# Substitutions in a minibinder against an AA9 lytic polysaccharide monooxygenase

The target is an AA9 family lytic polysaccharide monooxygenase from Pleosporales, or possibly one domain of it. Enzymes of this family use copper to cleave polysaccharides such as cellulose.

Target sequence: MLSVSLLSALVATASIADAHFHFGRLAVNGEWKPLMQYIRNKTSPFEDEPWTPYQNWNTRDYFFPTYATDLPNSVRCGRGNLAWAPKTDILRVKAGDTMEFVAFGGYPYEWNDTELFQFEGCPEGRGVCSSKWSGGMTKLQHFGPVLVHLSQVPEGQSLTSYDGSGEWVKIHTTGFKIVDGGKPWWLAYNGLDYQSNGQPERFIFKVPKQTPAGQYLMRVDLAWPGFVYKLGADLISDVQGQLYPSCAQIEVESDVTGSLPKGIKIPEDLQPKSQGMQTSLEMYNNQKVDEGYVYPGGPLWDGEKLIEDMAPTKME

The site combined strands, short helices and loops, with aromatic and aliphatic side chains among polar ones. The binder was a 65-residue design with two helices joined by a loop.

Starting binder: MSKEEIKKELKKLRKVVIAEFKHFTDTDGNPNDPPGKKTMKKIIKLIKEYNKLAKELKEEEEEEE

Computed backbone of the complex, before any changes:
């Protein structure tokens, strides 16, 4: 009854239970930087986070999701990120530079284990690759869009103490394409570790050329939307989306001065019921795409203007 | 089915659907980890059955006016 494939899936049940991750590495113009050097770390729990019924060791672990209803600083840049800010370097980039983030699991003390992780010499120039665990801990493993935002440090504040309470402008979305039967195929992760057409897609984005010179938090997140369903007239929305925010500390060199266009506030505009954070049950299960779905995190800034970030409506 | 039987079945189906989603918050300590794909398809069928019966009940009540 159990095939080798099914037995492998059963052995990987711990990987499914460990399908949680964080963005812990970035590249600039194809050059990968050291782990966490420019990305604020996080820890769990912190004494300034209130206890909830979901806050046991397993629900508040290092690589577990953040929810929109958590403490504001946690929703912006991960739990306890602000305490790490003075210990996190500031990455210098130029407006127009190409960047990439990569996500992976495990605790920091596991990242030195060469049987679990490889960070150098990875195929196709990836920032992390499979070890003997068949990539279970080295791949992005949730459906949903990957979002990148910038938040300019306000005048008179220091990046190494900035809590991200200012405005956030989305500069990149890695979403889905539509495939056979009108189903979403999420580009960051398609759910086919053992039956996929290959490794999950990766994304590369540019710092917009028009980005003003200055210091920024750059937030990368995979936002796995929650779902809603109806029982008669009753709308049930008990399952909220998961967030996986990390924030890089960057300084942008640019010929442009001034401010970013108007952004959103996080978590205020990234709530369980905010646009794009909630789908039909069928879309959540990758059975269809909801009509008029707009990716979460506000409008997309293309370097000139803000655009409504509509998901695709046709197979291409 | 009589209106009374439909009402009983609606209560039963509602209880099952809600319990299925609530169960997953206890297994992982993560309140928003949903059921796996196969279980989710089963629940979607139960929701469709619920909504079909709810519509039949509403139509029957409107016809009695």
């Amino acid at each position: 009854m159990l095939s080798v494939s099914l037995l492998s899936a059963l052995v990987a049940t711990a990987s499914i239970a460990d399908a949680h991750f964080h963005f812990g590495r970035l590249a600039v113009n194809g050059e990968w930087k050291p782990l966490m050097q420019y990305i604020r770390n996080k820890t769990s729990p912190f004494e300034d986070e209130p206890w909830t019924p979901y806050q046991n060791w397993n629900t508040r672990d290092y690589f577990f999701p953040t929810y929109a209803t958590d403490l504001p600083n946690s929703v912006r840049c991960g739990r306890g990120n602000l305490a790490w800010a003075p210990k996190t370097d500031i990455l210098r980039v130029k407006a127009g530079d190409t960047m990439e983030f990569v996500a992976f699991g495990g605790y920091p003390y596991e990242w030195n284990d060469t049987e679990l992780f490889q960070f150098e010499g990875c195929p196709e120039g990836r920032g992390v690759c499979s070890s003997k665990w068949s990539g279970g801990m080295t791949k992005l493993q949730h459906f949903g869009p990957v979002l990148v935002h910038l938040s300019q440090v306000p005048e008179g504040q220091s990046l190494t103490s900035y809590d991200g309470s200012g405005e956030w402008v989305k500069i990149h979305t890695t979403g889905f394409k539509i495939v056979d039967g009108g189903k979403p195929w999420w580009l960051a992760y398609n759910g086919l570790d053992y039956q996929s057409n290959g490794q999950p897609e990766r994304f590369i984005f540019k710092v917009p050329k028009q980005t003003p010179a200055g210091q920024y938090l750059m937030r990368v997140d995979l936002a796995w939307p929650g779902f809603v369903y109806k029982l008669g007239a009753d709308l049930i929305s008990d399952v909220q989306g998961q967030l996986y925010p990390s924030c890089a500390q960057i300084e942008v060199e640019s010929d442009v001065t001034g401010s970013l266009p108007k952004g959103i506030k996080i978590p205020e505009d990234l709530q369980p019921k905010s646009q794009g954070m909630q789908t039909s049950l069928e879309m959540y299960n990758n059975q269809k795409v909801d009509e008029g779905y707009v990716y979460p995190g506000g409008p997309l800034w293309d370097g000139e203007k803000l655009i409504e970030d509509m998901a695709p409506t046709k197979m291409e | 089915m009589s209106k009374e039987e439909i009402k009983k079945e609606l209560k039963k189906l509602r209880k099952v659907v809600i319990a299925e989603f609530k169960h997953f918050t206890d297994t992982d300590g993560n309140p928003n980890d949903p059921p796996g794909k196969k279980t989710m398809k089963k629940i979607i069928k139960l929701i469709k059955e619920y909504n079909k019966l709810a519509k039949e009940l509403k139509e029957e009540e409107e016809e009695e006016e």

All structures here were modelled, and every outcome reflects a prediction about the interface, not a measurement.

Initially, the binder's helices lay against target Y229, L231 and L281, while its loop reached target Y67, W224, Q242 and Y284. Each variant was built on, and compared with, the best design so far, called the parent.

## D33E

D33E, in the binder's loop, ranked far worse. The aspartate had hydrogen-bonded to target Q242, whereas glutamate only grazed target Y54, and the binder moved. The charge was unchanged, so the extra methylene probably put the carboxylate in the wrong place.

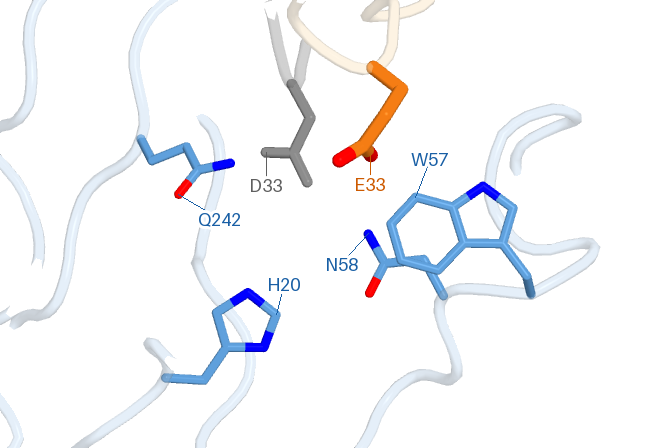
D33E near target H20, W57, N58 and Q242, with the old side chain gray, the new one orange and target residues blue. Dashes in these pictures mark polar contacts in a single prediction; some don't hold up in repeat predictions, and the text doesn't count them.

## D33E, E59A and E64A

Combining D33E with E59A and E64A also ranked far worse than the parent. E33 merely brushed target I16, H20 and Q242 in a different binding arrangement. Positions 59 and 64, late in helix 2, had no consistent target contact before or after, and removing their charges did not rescue D33E.

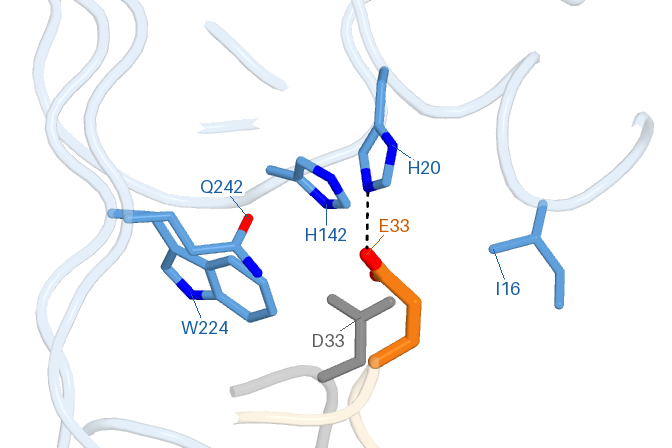
D33E with target I16, H20, H142, W224 and Q242.

## Y50F

Y50F ranked about level with the parent, which was retained. Both rings rested against target L231 from helix 2, although the binder shifted. The hydroxyl therefore seemed dispensable for this hydrophobic contact.

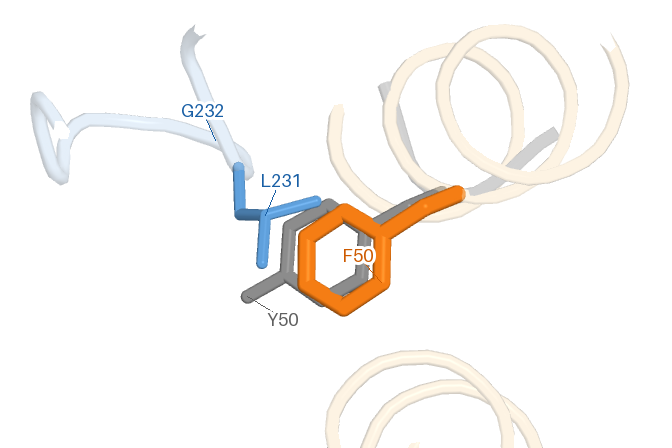
Y50F beside target L231 and G232.

## I47F

With I47F, the design ranked far worse. Isoleucine in helix 2 had sat against target Y229 and L231, but the variant could not be placed reliably on the target. A rigid, larger ring may have been hard to accommodate there.

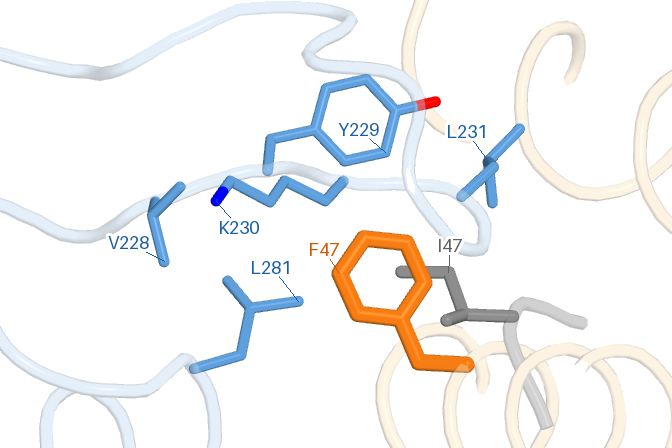
I47F with target Y229, K230, L231 and L281.

## I44E

The helix 2 substitution I44E ranked far worse. Isoleucine had leaned on target L281 and E282; glutamate instead hydrogen-bonded to target N285. The binder moved, and its F21 lost contact with L281. One polar bond apparently did not repay the lost packing, and an acid near E282 may have added repulsion.

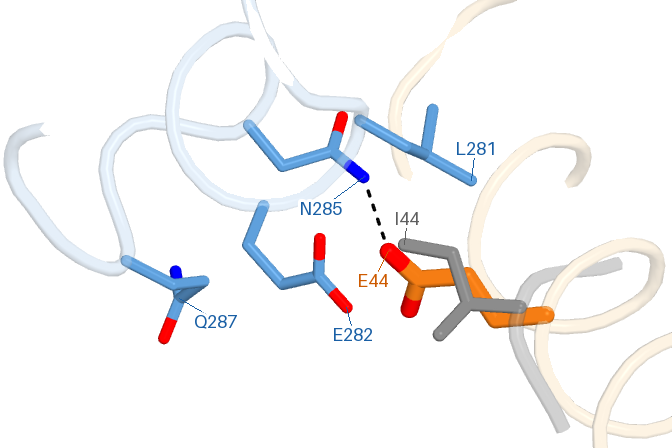
I44E among target L281, E282, N285 and Q287.

## I18W

I18W, in helix 1, ranked far worse too. Isoleucine had only skimmed target Y229 and L231, and tryptophan gave no trustworthy model of the complex. Light contact need not mean spare room, though crowding remained a guess.

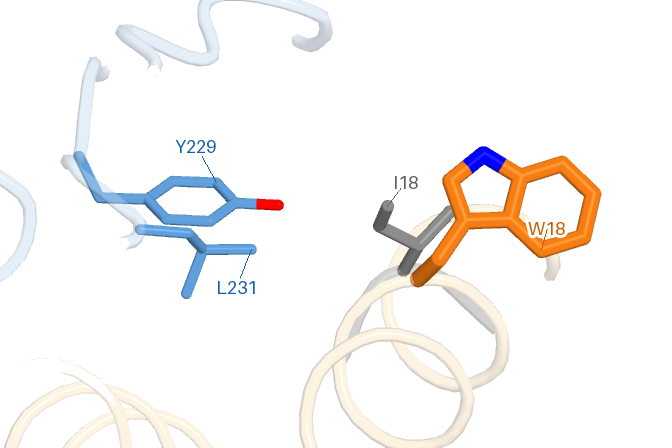
I18W near target Y229 and L231, with the variant overlaid on the parent's pose.

## R14S, K37S and I44L

Together, R14S, K37S and I44L ranked worse. In helix 1, R14 had contacted target L231 and formed a salt bridge with D234; serine kept only a faint touch on L231. In helix 2, position 37 lost a marginal contact with target N285, while L44 met target L281 and N285. The missing salt bridge was a plausible cost, but the binder also docked differently and no substitution was isolated.

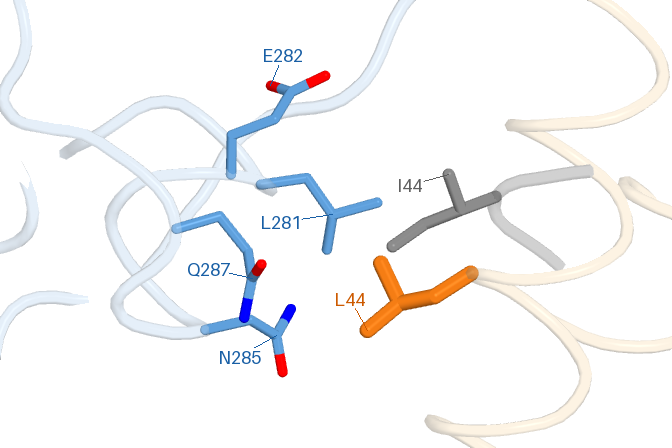
I44L with target L281, E282, N285 and Q287.

## G29L

G29L ranked better and became the parent. Glycine in the loop had grazed target T59, and leucine just reached target W224, with the binder in a new orientation. So slight a contact did not explain the gain. Replacing a flexible glycine may have favored a different loop shape.

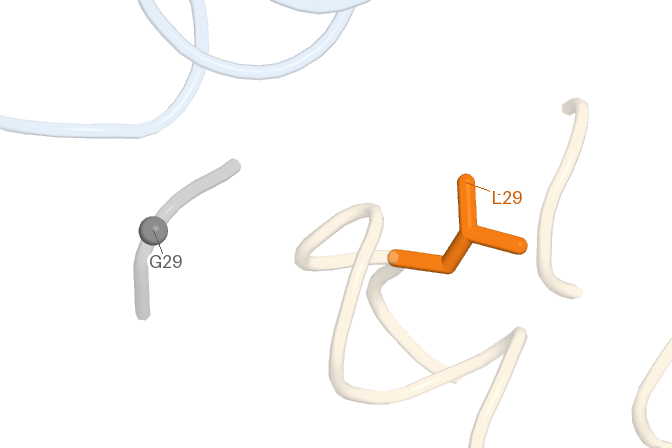
G29L with the old binder overlaid on the new pose, and no target residue near enough to draw.

## F21V, H23Y and A54D

The combination of F21V, H23Y and A54D ranked better, and all three were carried forward. In helix 1, F21 had touched target F227, Y229 and L281, while valine kept only Y229. Position 23 stayed clear of the target. In helix 2, D54 settled against target G232, which alanine had only brushed.

Elsewhere, binder F24 gained contact with target Y284, and binder Y50 lost contact with G232. A smaller residue at 21 may have let the helix seat differently, but the credit could not be divided.

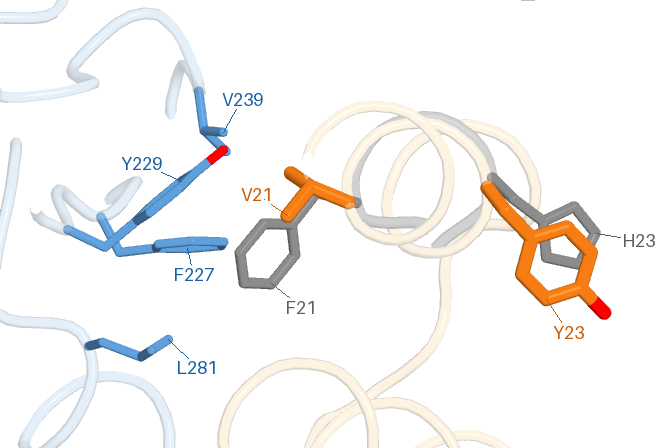
F21V and H23Y with target F227, Y229, V239 and L281.

## V21P

V21P ranked far worse than this new parent. Proline retained target Y229 and added F227, but the binder shifted and its loop lost contacts: D28 with target W57, N30 with H142, and D33 with Y189. Proline lacks a backbone NH, so it likely distorted helix 1 and displaced the loop beyond it.

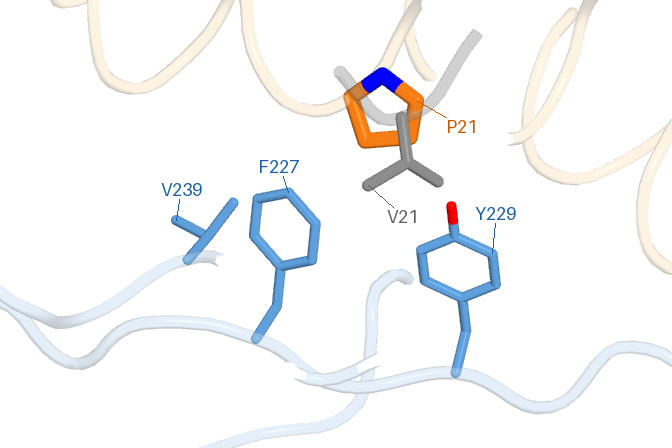
V21P beside target F227, Y229 and V239.

## M40L

M40L left the ranking essentially unchanged, and methionine stayed. From helix 2, it had reached target L281, Y284 and N285; the shorter, branched leucine missed L281. Binder D28 also lost its contact with target W57, and both D28 and N30 lost hydrogen bonds to target H142. The contacts did not explain why this cost so little, a warning against treating each one as essential.

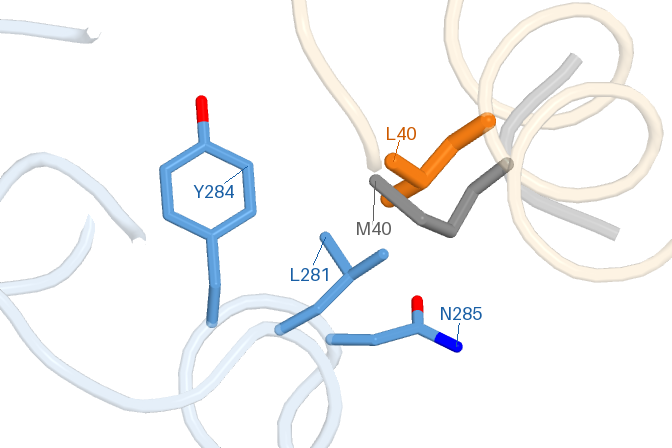
M40L against target L281, Y284 and N285.

## N32I

The loop substitution N32I ranked far worse. Asparagine had nestled against target F143 and N286, hydrogen-bonding to the latter. Isoleucine only grazed target Y67 and V239 in another binding arrangement. It could not supply that bond, and its branching may have disfavored the loop's shape.

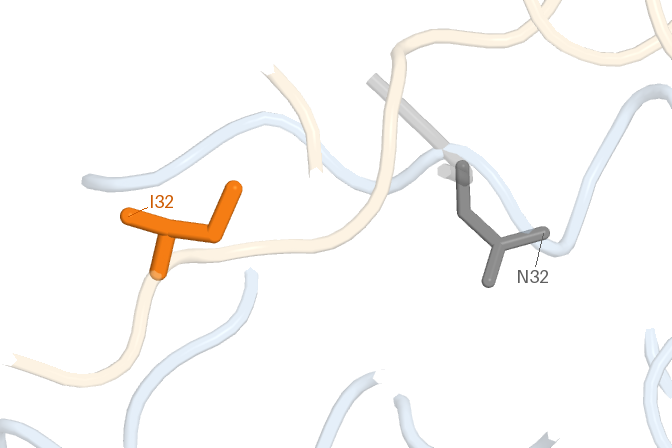
N32I with the old binder overlaid on the new pose, and no target residue within drawing range.

## V21I, D28K and L29F

The variant carrying V21I, D28K and L29F ranked worse. D28 had hydrogen-bonded to target H20, H142 and Q242 and touched W57; lysine lay against H20 and F64 without those bonds. F29 met target A12, where leucine had skimmed W224 and Y284, and I21 added target F227 alongside Y229.

Binder V17 also lost target Y229, and binder D26 lost a backbone hydrogen bond to target W57. Reversing the charge at 28 was the likeliest cause, though it was not tested alone.

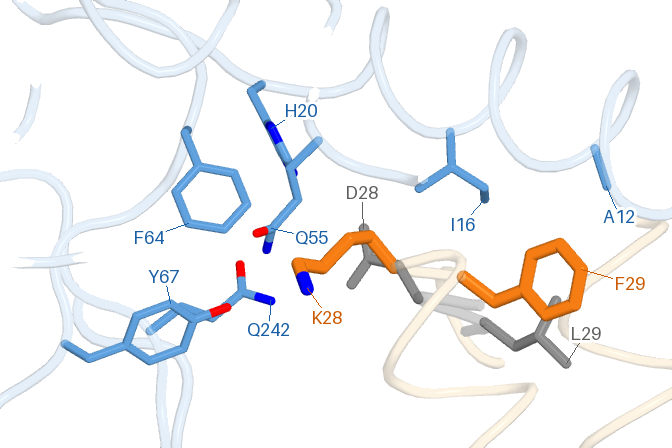
D28K and L29F with target A12, H20, F64 and Q242.

## P31V, N32D and N51G

P31V, N32D and N51G together ranked far worse, and no dependable placement emerged. In the parent's loop, P31 had fitted against target F143, W224, Y284 and N285, and N32 had bonded to target N286. In helix 2, N51 had hydrogen-bonded to the backbone of target K230 and G232. Losing proline's rigidity, adding a charge or putting glycine in a helix could each have contributed.

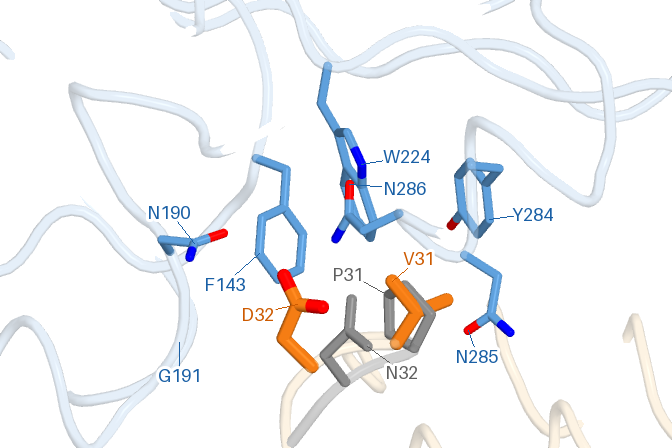
P31V and N32D near target F143, W224, Y284 and N286, with the variant overlaid on the parent's pose.

## I47Y

I47Y ranked worse. Tyrosine kept target Y229 but exchanged L231 for L281 and E282, hydrogen-bonding to E282, while binder I44 gained target N285. However, binder D26, D28 and N30 lost interactions with target W57, H142 and F143, respectively. As with phenylalanine, a ring seemed to fit here less well than isoleucine.

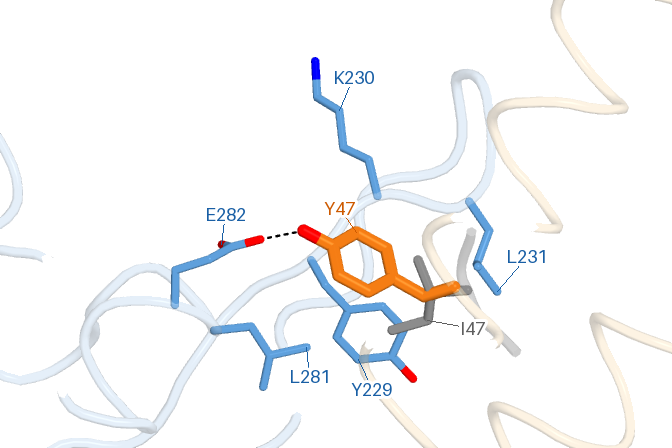
I47Y with target Y229, L231, L281 and E282.

## The best design and what the target wants

The best design carried F21V, H23Y, G29L and A54D. It ranked far better than the start, and its interface was predicted with confidence.

Final binder: MSKEEIKKELKKLRKVVIAEVKYFTDTDLNPNDPPGKKTMKKIIKLIKEYNKLDKELKEEEEEEE

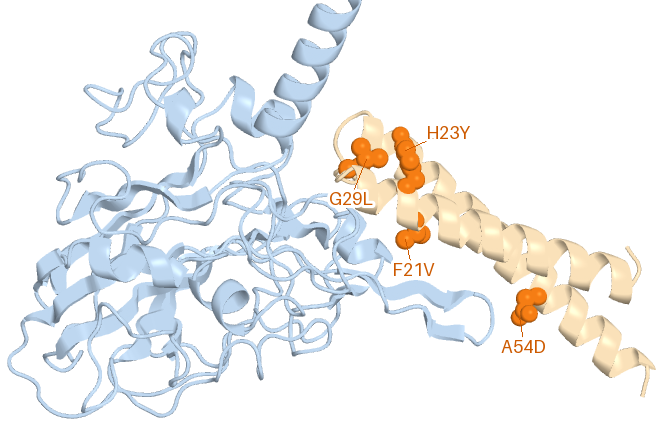
The final complex, with the target pale blue, the binder pale orange and side chains differing from the start as orange spheres.

On the helices, the predictions favored moderately sized hydrophobic side chains: binder V17, V21 and I47 against target Y229, and M40 and I44 against L281. Position 40 tolerated leucine, and position 50 took either tyrosine or phenylalanine against target L231, though that swap was tried only on the starting design. Binder F24 met target Y284. Binder R14 paired with target D234 and N51 with the target backbone, although neither was changed alone.

In the loop, the predictions favored leucine over glycine at 29, and proline at 31 surrounded by short polar side chains. Binder D28 bonded to target H20, H142 and Q242, N30 to Q141 and H142, N32 to N286, and D33 to Y189 and L192. The case for D28 and P31 rested on contacts and combined substitutions.

The predictions argued against tryptophan at 18, proline at 21, isoleucine at 32, glutamate at 33 or 44, and aromatic rings at 47. A new local contact was seldom enough when the rest of the interface gave way.